Arginine dominates this site, recurring along a helix and the neighboring loops among a few acidic residues and small nonpolar patches. The target is the molybdopterin synthase sulfur carrier subunit from an unclassified Acidobacteriota bacterium, and the binder is an antibody Fv. Every structure and binding effect here is computed, and none is measured.

Target: MTVSVLLFARYREAAGTPSVEVEVPANATLADVWDRVRARIPSLRREERPMFSCDRAYARGDRALTGHEEIAVFPPVSGG

Starting Fv: VH: QVQLQESGAEVMKPGASVKISCKATGYIDLEYDIEWMKQRPGGGLEYIGEIYMTDGEAYYNEKFKGKATFTADTSSNTAYMQLSSLTSEDSAVYYCAREELTSEYWGQGTTLTVSS VL: DIELTQSPATLSVTPGDSVSLSCRASQSIVHDLHWYQQKSHEPPRLLIKYPGARLSGIPSRFSGSGSGTDFTLSINSVETEDFGMYFCGQGFIYNHTFGGGTKLEIK

This is the structural model for those sequences.
């Protein structure tokens, strides 16, 4: 399934785009989505694991997806 | 199902170099990485680094820069790790691994013995 | 680097006992803590990718909990096949690290 991922803060700057589409298998989690984003966008490969938002609510990386969710990723809140 | 097959055990002299292979078979996603780990006798695991199979970009633990070099052959889905200037401290089991959806796959391990 | 400290180093138990293994991170890794099992002469096997997220095929007697810096792997009613080494690992930053391990052995 194809999911769209909104990129915020330094992720958006490092990627040079506000969003990216990635292909993930059925029953993929948010963490799987992030792994595909890093594989596609080398400038994100050394970034910390993000905070996730799913349908405008904070979500854990182990949340399974149906492919209809609005997904956003944010850098962790702590100072970098 | 994904399987990782490593090359066989090696016995090497100090100062030599060795190249360990990790061949991936089964379902292969377009965008993935292969991670490499070292395990000395006594059980501790160390992350050496990773290589992305799609573009050959390698990322190393600073401790292993200059010791390990990763390469990839995307046509054969095979990753390689070369260890240079071998010492007895390099004697260990070396694993390759790949995370996949609901599992993580590890090679069977390659035992390296460096003896004078 | 993020250091992971596992305790205890060894647990000696009888099958049927319930146990808890501790992993402490030197800084917050939010939820990005993994648990592995390793039996003699085998590669590590991933049990839990995030606290509370068992991988497919892992028995329900295994459960993970914790967040931030303090994490626990619980095994309810240990079975004979459960004896071996247990490692925690973190993937929060690209330079992944592992704990020193806890050996689960028969009493």
């Amino acid at each position: 399934m194809t999911v769209s991922v909104l990129l915020f803060a330094r992720y958006r700057e490092a990627a040079g785009t506000p969003s990216v589409e990635v292909e993930v298998p059925a029953n993929a989690t948010l963490a799987d989505v992030w792994d595909r984003v890093r594989a596609r966008i080398p400038s994100l490969r050394r970034e910390e694991r993000p905070m996730f938002s799913c349908d405008r609510a904070y979500a854990r990386g182990d949340r399974a997806l149906t492919g209809h969710e609005e997904i956003a990723v944010f850098p962790p809140v702590s100072g970098g | 199902q994904v399987q990782l097959q490593e090359s066989g055990a090696e016995v090497m002299k100090p100062g030599a170099s060795v190249k360990i292979s990790c061949k991936a078979t089964g379902y292969i996603d377009l965008e993935y990485d292969i991670e490499w780990m070292k395990q000395r006798p006594g059980g501790g695991l160390e992350y050496i680094g990773e290589i992305y199979m799609t573009d050959g970009e390698a990322y190393y633990n600073e401790k292993f820069k200059g010791k390990a070099t990763f390469t990839a052959d995307t046509s054969s889905n095979t990753a390689y790790m070369q260890l240079s200037s071998l010492t007895s401290e390099d004697s260990a089991v070396y694993y390759c691994a790949r995370e996949e959806l609901t599992s993580e796959y590890w090679g069977q391990g390659t035992t390296l013995t460096v003896s004078s | 680097d993020i250091e992971l400290t596992q305790s205890p180093a060894t647990l000696s138990v009888t099958p049927g006992d319930s146990v808890s293994l501790s992993c402490r991170a030197s800084q917050s890794i939010v939820h990005d803590l993994h648990w592995y099992q390793q039996k003699s002469h085998e590669p590590p096997r991933l049990l839990i990718k995030y606290p509370g997220a068992r991988l497919s095929g892992i028995p329900s007697r295994f459960s993970g909990s914790g967040s931030g810096t303090d994490f626990t792997l619980s095994i309810n009613s240990v079975e004979t096949e459960d004896f071996g080494m247990y490692f925690c690992g973190q993937g929060f930053i690209y330079n992944h690290t592992f704990g020193g391990g806890t050996k689960l052995e028969i009493k």

H: and L: mark heavy- and light-chain residues, numbered sequentially along each chain; target residues have no prefix. Each mutant is built on and compared with the template, the best design so far.

Is any binding benefit predicted from H:Tyr52Trp? Yes, there is a predicted benefit. In CDR-H2, the tyrosine rests against Ala39 and Arg45, and tryptophan keeps both while reaching Arg38. Its broader ring probably suits the long arginine side chains, which can lie against an aromatic face. This mutant becomes the template.

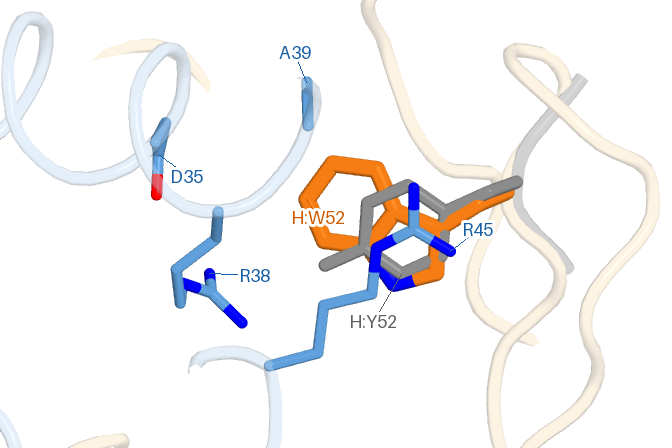
H:Tyr52Trp is shown with Asp35, Arg38, Ala39 and Arg45, with the old side chain gray, the new one orange and target residues blue. Throughout, dashed lines are the polar contacts of just the one model drawn; the description keeps to bonds found in a majority of the models.

True or false: the H:Glu99Tyr mutant and the template are predicted to bind about equally? False; the mutant is predicted to bind far worse. The CDR-H3 glutamate only grazes Asp35, and tyrosine finds no stable partner. The binder shifts, H:Trp52 loses Arg38, and H:Tyr59 loses Arg45. New contacts, including an H:Glu57 salt bridge to Arg45, apparently do not compensate. The template stays.

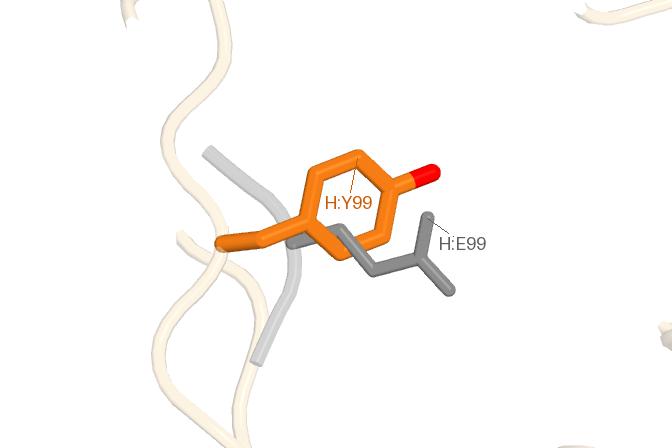
H:Glu99Tyr is shown with the old binder laid onto the new pose and no target residue near enough to draw.

How does L:Val30Phe/L:Gly91Asn affect the computed favorability of binding? It goes up. In CDR-L1, valine merely brushes Tyr58, whereas phenylalanine lies against Pro76, Val77 and Ser78, a largely nonpolar patch suited to a ring. In CDR-L3, asparagine keeps glycine's backbone hydrogen bond to Arg49 and adds packing there. Elsewhere, H:Glu57 pairs with Arg45 and L:Tyr94 hydrogen-bonds to Arg38, while L:Asp32 loses its salt bridge to Arg49. Either mutation could be responsible, and both enter the template.

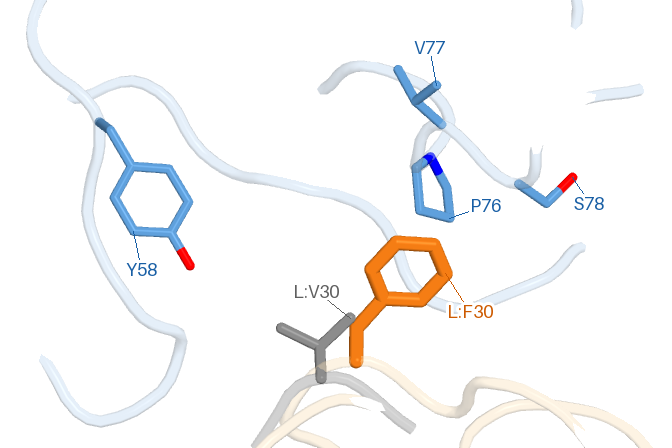
L:Val30Phe is shown with Tyr58, Pro76, Val77 and Ser78.

Does H:Trp52Gly/H:Thr54Ile/H:Thr102Asn leave predicted binding intact? No, it impairs it severely, and the mutant has no reliable placement on the target. Glycine removes the ring that covers Arg38, Ala39 and Arg45, and isoleucine lacks the hydroxyl of a threonine that hydrogen-bonds to Arg45. H:Thr102 has only a fleeting contact with Asp32. The CDR-H2 mutations are the likelier causes, but all three are dropped.

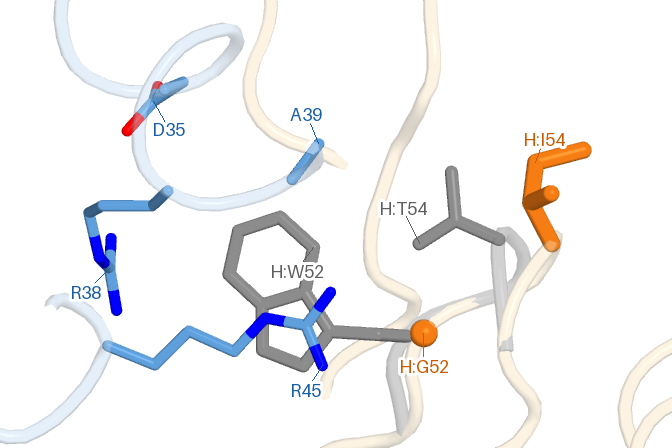
H:Trp52Gly/H:Thr54Ile is laid onto the template's pose beside Asp35, Arg38, Ala39 and Arg45.

Does H:Thr54Asp/H:Leu101Gly/L:Tyr94Thr affect how the binder is modelled to bind? It seems to: predicted binding weakens greatly, with no dependable pose. In the template, H:Thr54 hydrogen-bonds to Arg45, H:Leu101 sits against Pro25 and Ala28, and L:Tyr94 engages Arg38, Arg45 and Arg46. Shrinking two large side chains plausibly removes too much packing, although the effects cannot be separated. The template is unchanged.

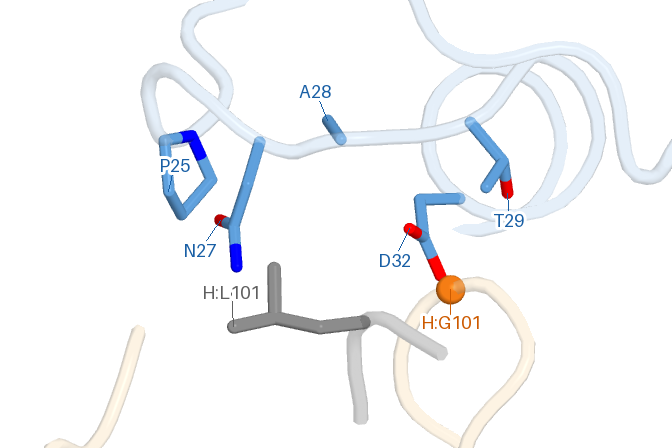
H:Leu101Gly is laid onto the template's pose beside Pro25, Asn27, Ala28, Thr29 and Asp32.

Would H:Glu57Asp/H:Ala58Gly/L:Ile93Phe hurt the binder's predicted grip? Yes, it is expected to weaken it. Aspartate keeps the salt bridges to Arg45 and Arg46, glycine gains a backbone hydrogen bond to Arg46, and phenylalanine touches Glu48 as isoleucine does. These local contacts do not explain the decline. The cost may lie elsewhere, since L:Tyr50 leaves Ala31 and L:Tyr94 loses its bond to Arg38. The mutant is set aside.

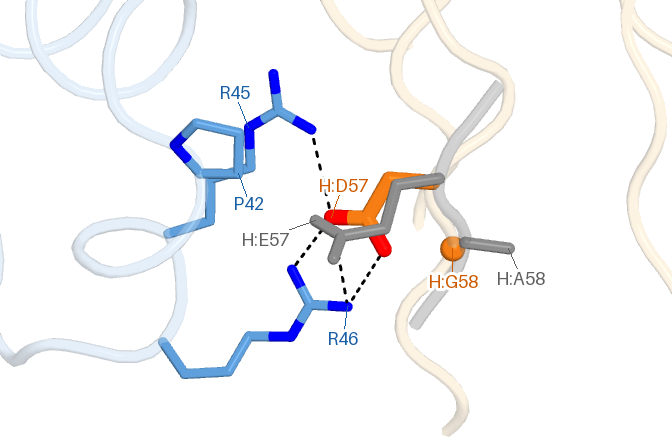
H:Glu57Asp/H:Ala58Gly is shown with Pro42, Arg45 and Arg46.

Is any binding benefit expected from H:Leu101His/L:Phe92Arg/L:Tyr94Glu? None; the combination is a predicted liability. Histidine trades packing on Pro25 and Ala28 for hydrogen bonds to Asn27 and Asp32. Arginine forms a salt bridge with Glu48 but gives up phenylalanine's contact with Pro76. Glutamate retains only Arg46 of the tyrosine's partners. The new polar bonds may not repay the lost packing, and none of these mutations is kept.

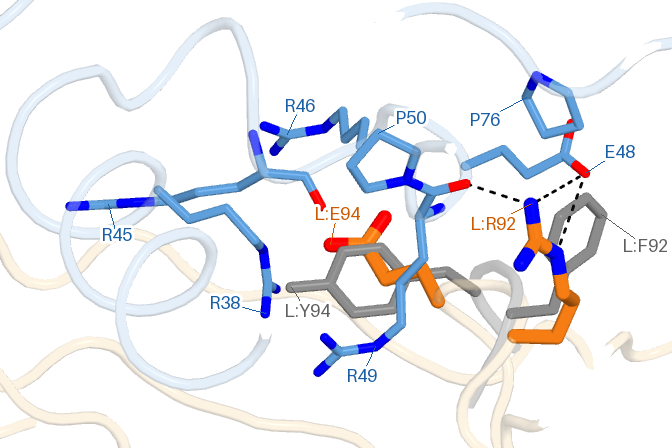
L:Phe92Arg/L:Tyr94Glu is shown with Arg38, Arg45, Arg46, Glu48, Arg49, Pro50 and Pro76.

True or false: H:Glu99Asp/L:Tyr50Trp binds about as well as the template in the prediction? False; its predicted binding is much poorer, and its position is uncertain. Aspartate preserves a negative charge that, in the template, sits near Asp35. In CDR-L2, L:Tyr50 fits against Ala31, Gly61 and Asp62, with a backbone hydrogen bond to Arg60. Tryptophan may be too bulky there, but neither mutation is tested alone. The template stands.

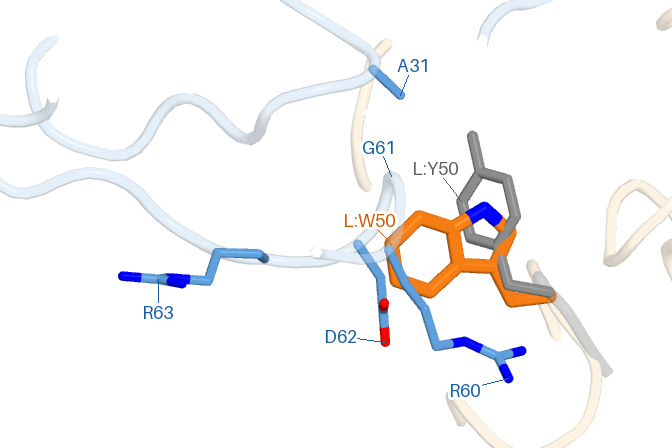
L:Tyr50Trp is laid onto the template's pose beside Ala31, Arg60, Gly61, Asp62 and Arg63.

What does H:Thr54Gln do to the computed favorability of binding? It falls sharply. Threonine's hydrogen bond to Arg45 disappears, and glutamine makes no lasting contact. H:Asp33 gains salt bridges to Arg38 and Arg46, but H:Trp52 and L:Tyr94 both lose Arg38, and L:Asn91 stops packing against Arg49. This single mutation suggests that threonine helps seat CDR-H2, and it stays in the template.

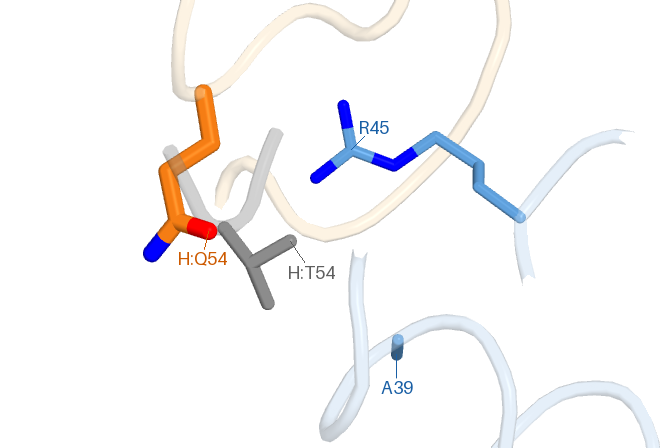
H:Thr54Gln is shown with Ala39 and Arg45.

Does predicted binding survive H:Glu57Ser/H:Tyr59Val/L:Tyr94Phe intact? No, it is badly impaired, and no convincing pose emerges. Serine removes the charge that pairs with Arg45 and Arg46, valine removes a ring lying against Arg46, and phenylalanine lacks the hydroxyl available to bond with Arg38. All three act on the same arginine cluster, so their costs may add up. None is carried forward.

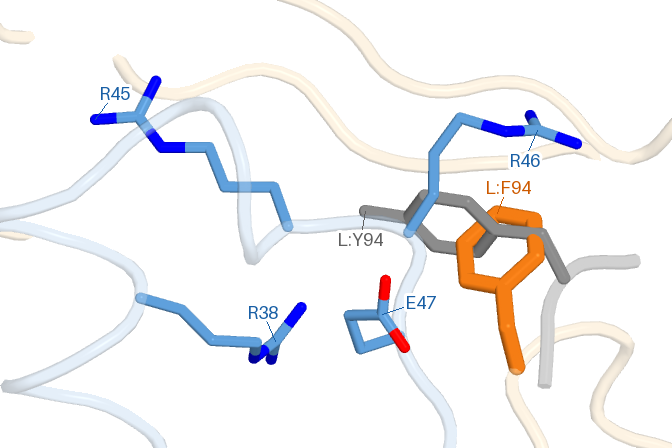
L:Tyr94Phe is shown with Arg38, Arg45, Arg46 and Glu47.

Does H:Ala58Thr/H:Glu99Tyr/L:Asp32Tyr change how the binder is modelled to bind? It seems to: predicted binding improves. H:Thr58 makes a backbone hydrogen bond to Arg46, which alanine scarcely reaches. H:Tyr99 removes a like charge near Asp35. L:Tyr32 keeps the packing on Arg49 and adds a hydrogen bond to the Pro50 backbone. H:Glu100 also gains salt bridges to Arg38 and Arg49. Since H:Glu99Tyr alone fares very poorly on an earlier template, its effect apparently depends on its surroundings. All three enter the template, with no way to divide the credit.

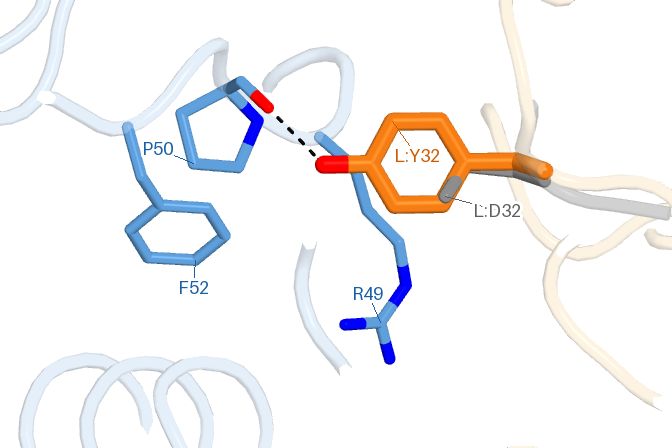
L:Asp32Tyr is shown with Arg49, Pro50 and Phe52.

Would L:Phe92Val hurt the binder's modelled grip? Yes, weaker binding is predicted. Valine retains the Glu48 contact and the backbone hydrogen bond with Arg49, but no longer packs against Arg49 or Pro76. H:Glu100 also loses Arg38. The ring's reach probably matters, since both valine and the earlier arginine miss Pro76. Phenylalanine stays.

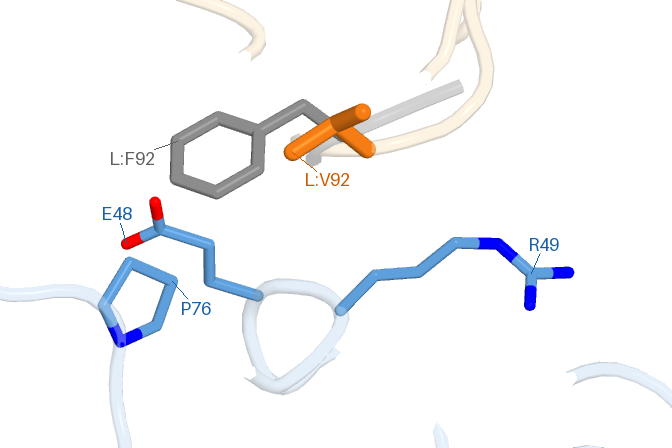
L:Phe92Val is shown with Glu48, Arg49 and Pro76.

Is there a predicted binding benefit from L:Ile93Thr? The prediction shows neither benefit nor harm. Isoleucine leans on Glu48, while threonine hardly meets it, and L:Tyr94 loses its hydrogen bond to Arg38. Neither contact appears essential in this template, which keeps its isoleucine.

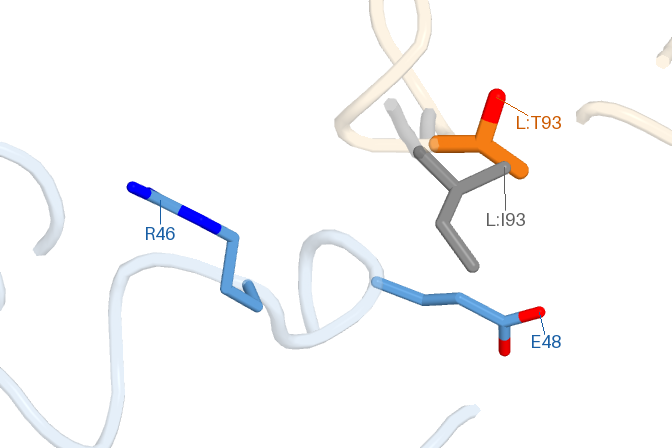
L:Ile93Thr is shown with Arg46 and Glu48.

True or false: the L:Gly52Met mutant and the template should bind about equally in the model? False; the mutant is predicted to bind worse. Both glycine and methionine only skim Arg60, so the local contacts offer no explanation. Farther away, H:Glu100 loses Arg38 and Arg49, while H:Glu50 picks up Arg38. The larger side chain may disturb the fit indirectly, and it is not kept.

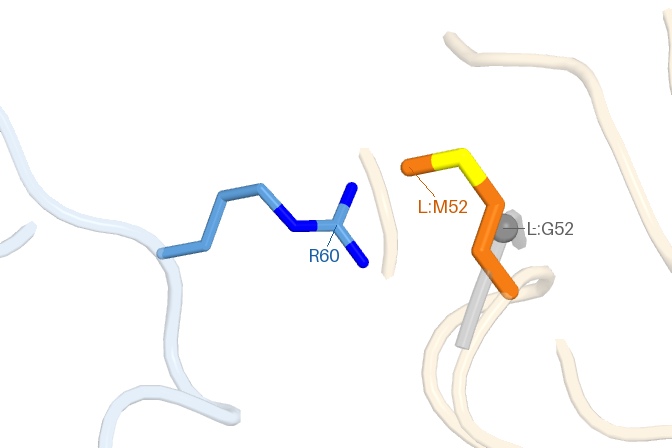
L:Gly52Met is shown with Arg60.

How is the computed favorability of binding affected by H:Met53Pro/H:Glu57Asp/H:Glu100Ser? It goes down. Neither methionine nor proline holds a target contact, and aspartate again preserves the bridges to Arg45 and Arg46. Serine, however, makes none of H:Glu100's contacts with Arg38 and Arg49. That lost charge is a plausible cause, though the other mutations may contribute. The template remains.

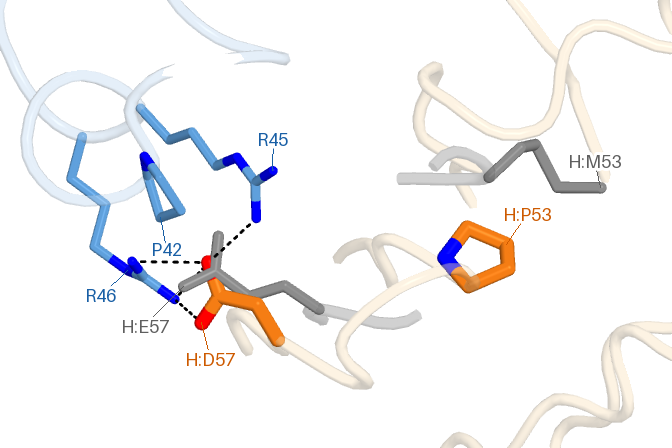
H:Met53Pro/H:Glu57Asp is shown with Pro42, Arg45 and Arg46.

Does H:Asp29Phe/H:Glu57Asp leave predicted binding intact? No, it impairs it. In CDR-H1, phenylalanine gives up the salt bridge to Arg36 and finds no steady partner, although H:Tyr32 gains a hydrogen bond to that arginine. H:Asp57 keeps its bridges, but H:Glu100 loses Arg38. Weaker charge pairing probably contributes. Every mutant containing H:Glu57Asp is predicted to bind worse, yet none isolates it. Both mutations are dropped.

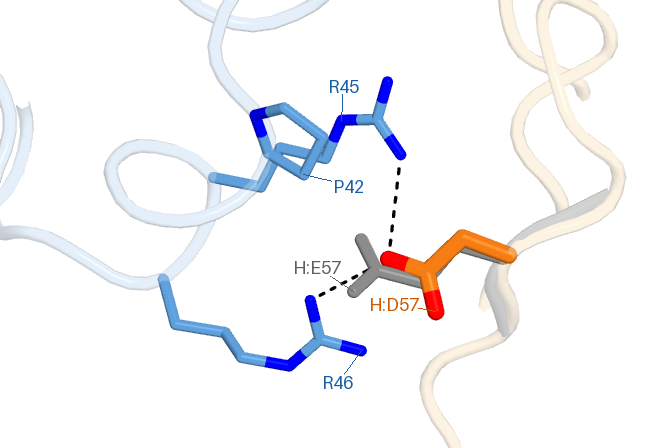
H:Glu57Asp is shown with Pro42, Arg45 and Arg46.

Does H:Thr54Arg/L:Tyr94Leu affect how the binder is modelled to bind? It seems to: predicted binding weakens drastically, leaving no trustworthy pose. H:Thr54 now only lightly touches Ala39 and Arg45, but arginine would bring bulk and positive charge beside Arg45. Leucine removes the ring and hydroxyl that serve Arg38, Arg45 and Arg46. Either could be costly, and the template holds.

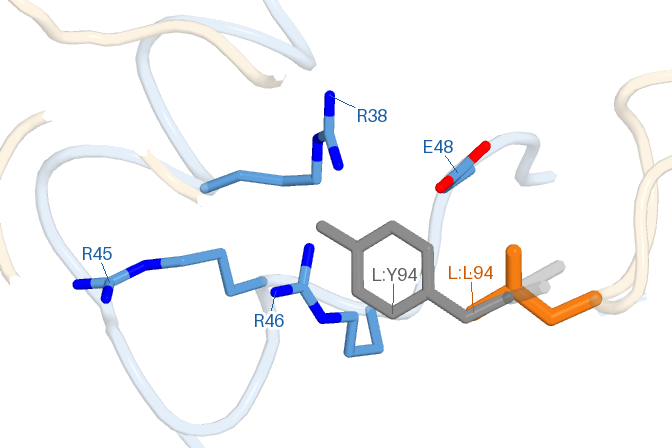
L:Tyr94Leu is shown with Arg38, Arg45, Arg46 and Glu48.

Would L:Gly52Ser/L:Ala53Ser hurt the binder's predicted grip? No, binding is expected to hold steady. Where glycine just brushes Arg60, serine hydrogen-bonds to it, and the second serine adds a hydrogen bond to alanine's packing on Asp62. L:Tyr94 meanwhile slips off Arg45. The new bonds may do little more than replace bonds to water, and the template is retained.

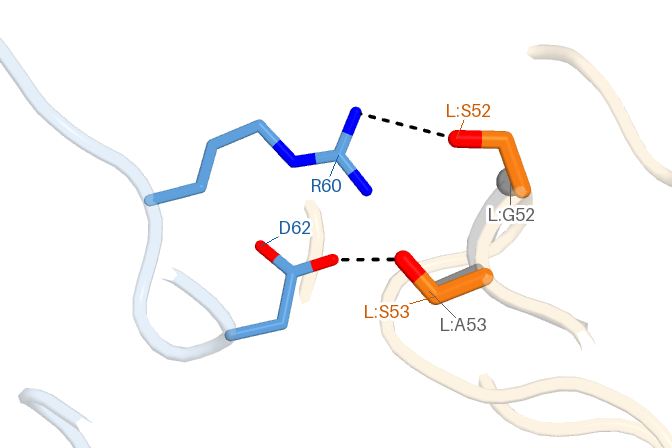
L:Gly52Ser/L:Ala53Ser is shown with Arg60 and Asp62.

The best design carries H:Tyr52Trp/H:Ala58Thr/H:Glu99Tyr/L:Val30Phe/L:Asp32Tyr/L:Gly91Asn. It is predicted to bind far better than the starting Fv, with a confidently modelled interface.

Final Fv: VH: QVQLQESGAEVMKPGASVKISCKATGYIDLEYDIEWMKQRPGGGLEYIGEIWMTDGETYYNEKFKGKATFTADTSSNTAYMQLSSLTSEDSAVYYCARYELTSEYWGQGTTLTVSS VL: DIELTQSPATLSVTPGDSVSLSCRASQSIFHYLHWYQQKSHEPPRLLIKYPGARLSGIPSRFSGSGSGTDFTLSINSVETEDFGMYFCGQNFIYNHTFGGGTKLEIK

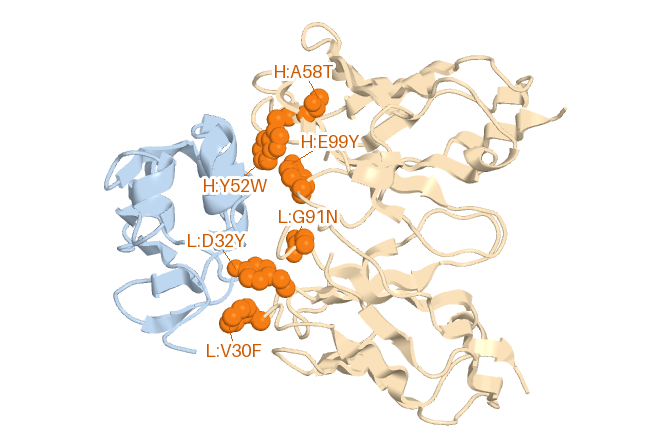
The final complex shows the target in pale blue, the binder in pale orange and the side chains that differ from the start as orange spheres.

The predictions favor meeting this target's arginines with both acids and aromatic rings. H:Asp29 and H:Glu31 pair with Arg36, H:Asp55 with Arg45, H:Glu57 with Arg45 and Arg46, and H:Glu100 with Arg38 and Arg49. H:Trp52 covers Arg38, Ala39 and Arg45, while L:Tyr94 spans Arg38, Arg45 and Arg46. L:Tyr32, L:Asn91 and L:Phe92 surround Arg49, L:Phe30 covers Pro76 and Val77, and L:Tyr50 fits against Ala31, Gly61 and Asp62.

Single mutations give the clearest support to tryptophan at H:52, threonine at H:54 and phenylalanine at L:92. The case for keeping L:Tyr94, L:Tyr50 and the acids rests on modelled contacts and combined mutants. The predictions tolerate small polar residues at L:52, L:53 and L:93, without rewarding them. They disfavor bulk at L:52, shrinking the central rings, and removing acids that pair with arginines, even when new polar bonds appear elsewhere.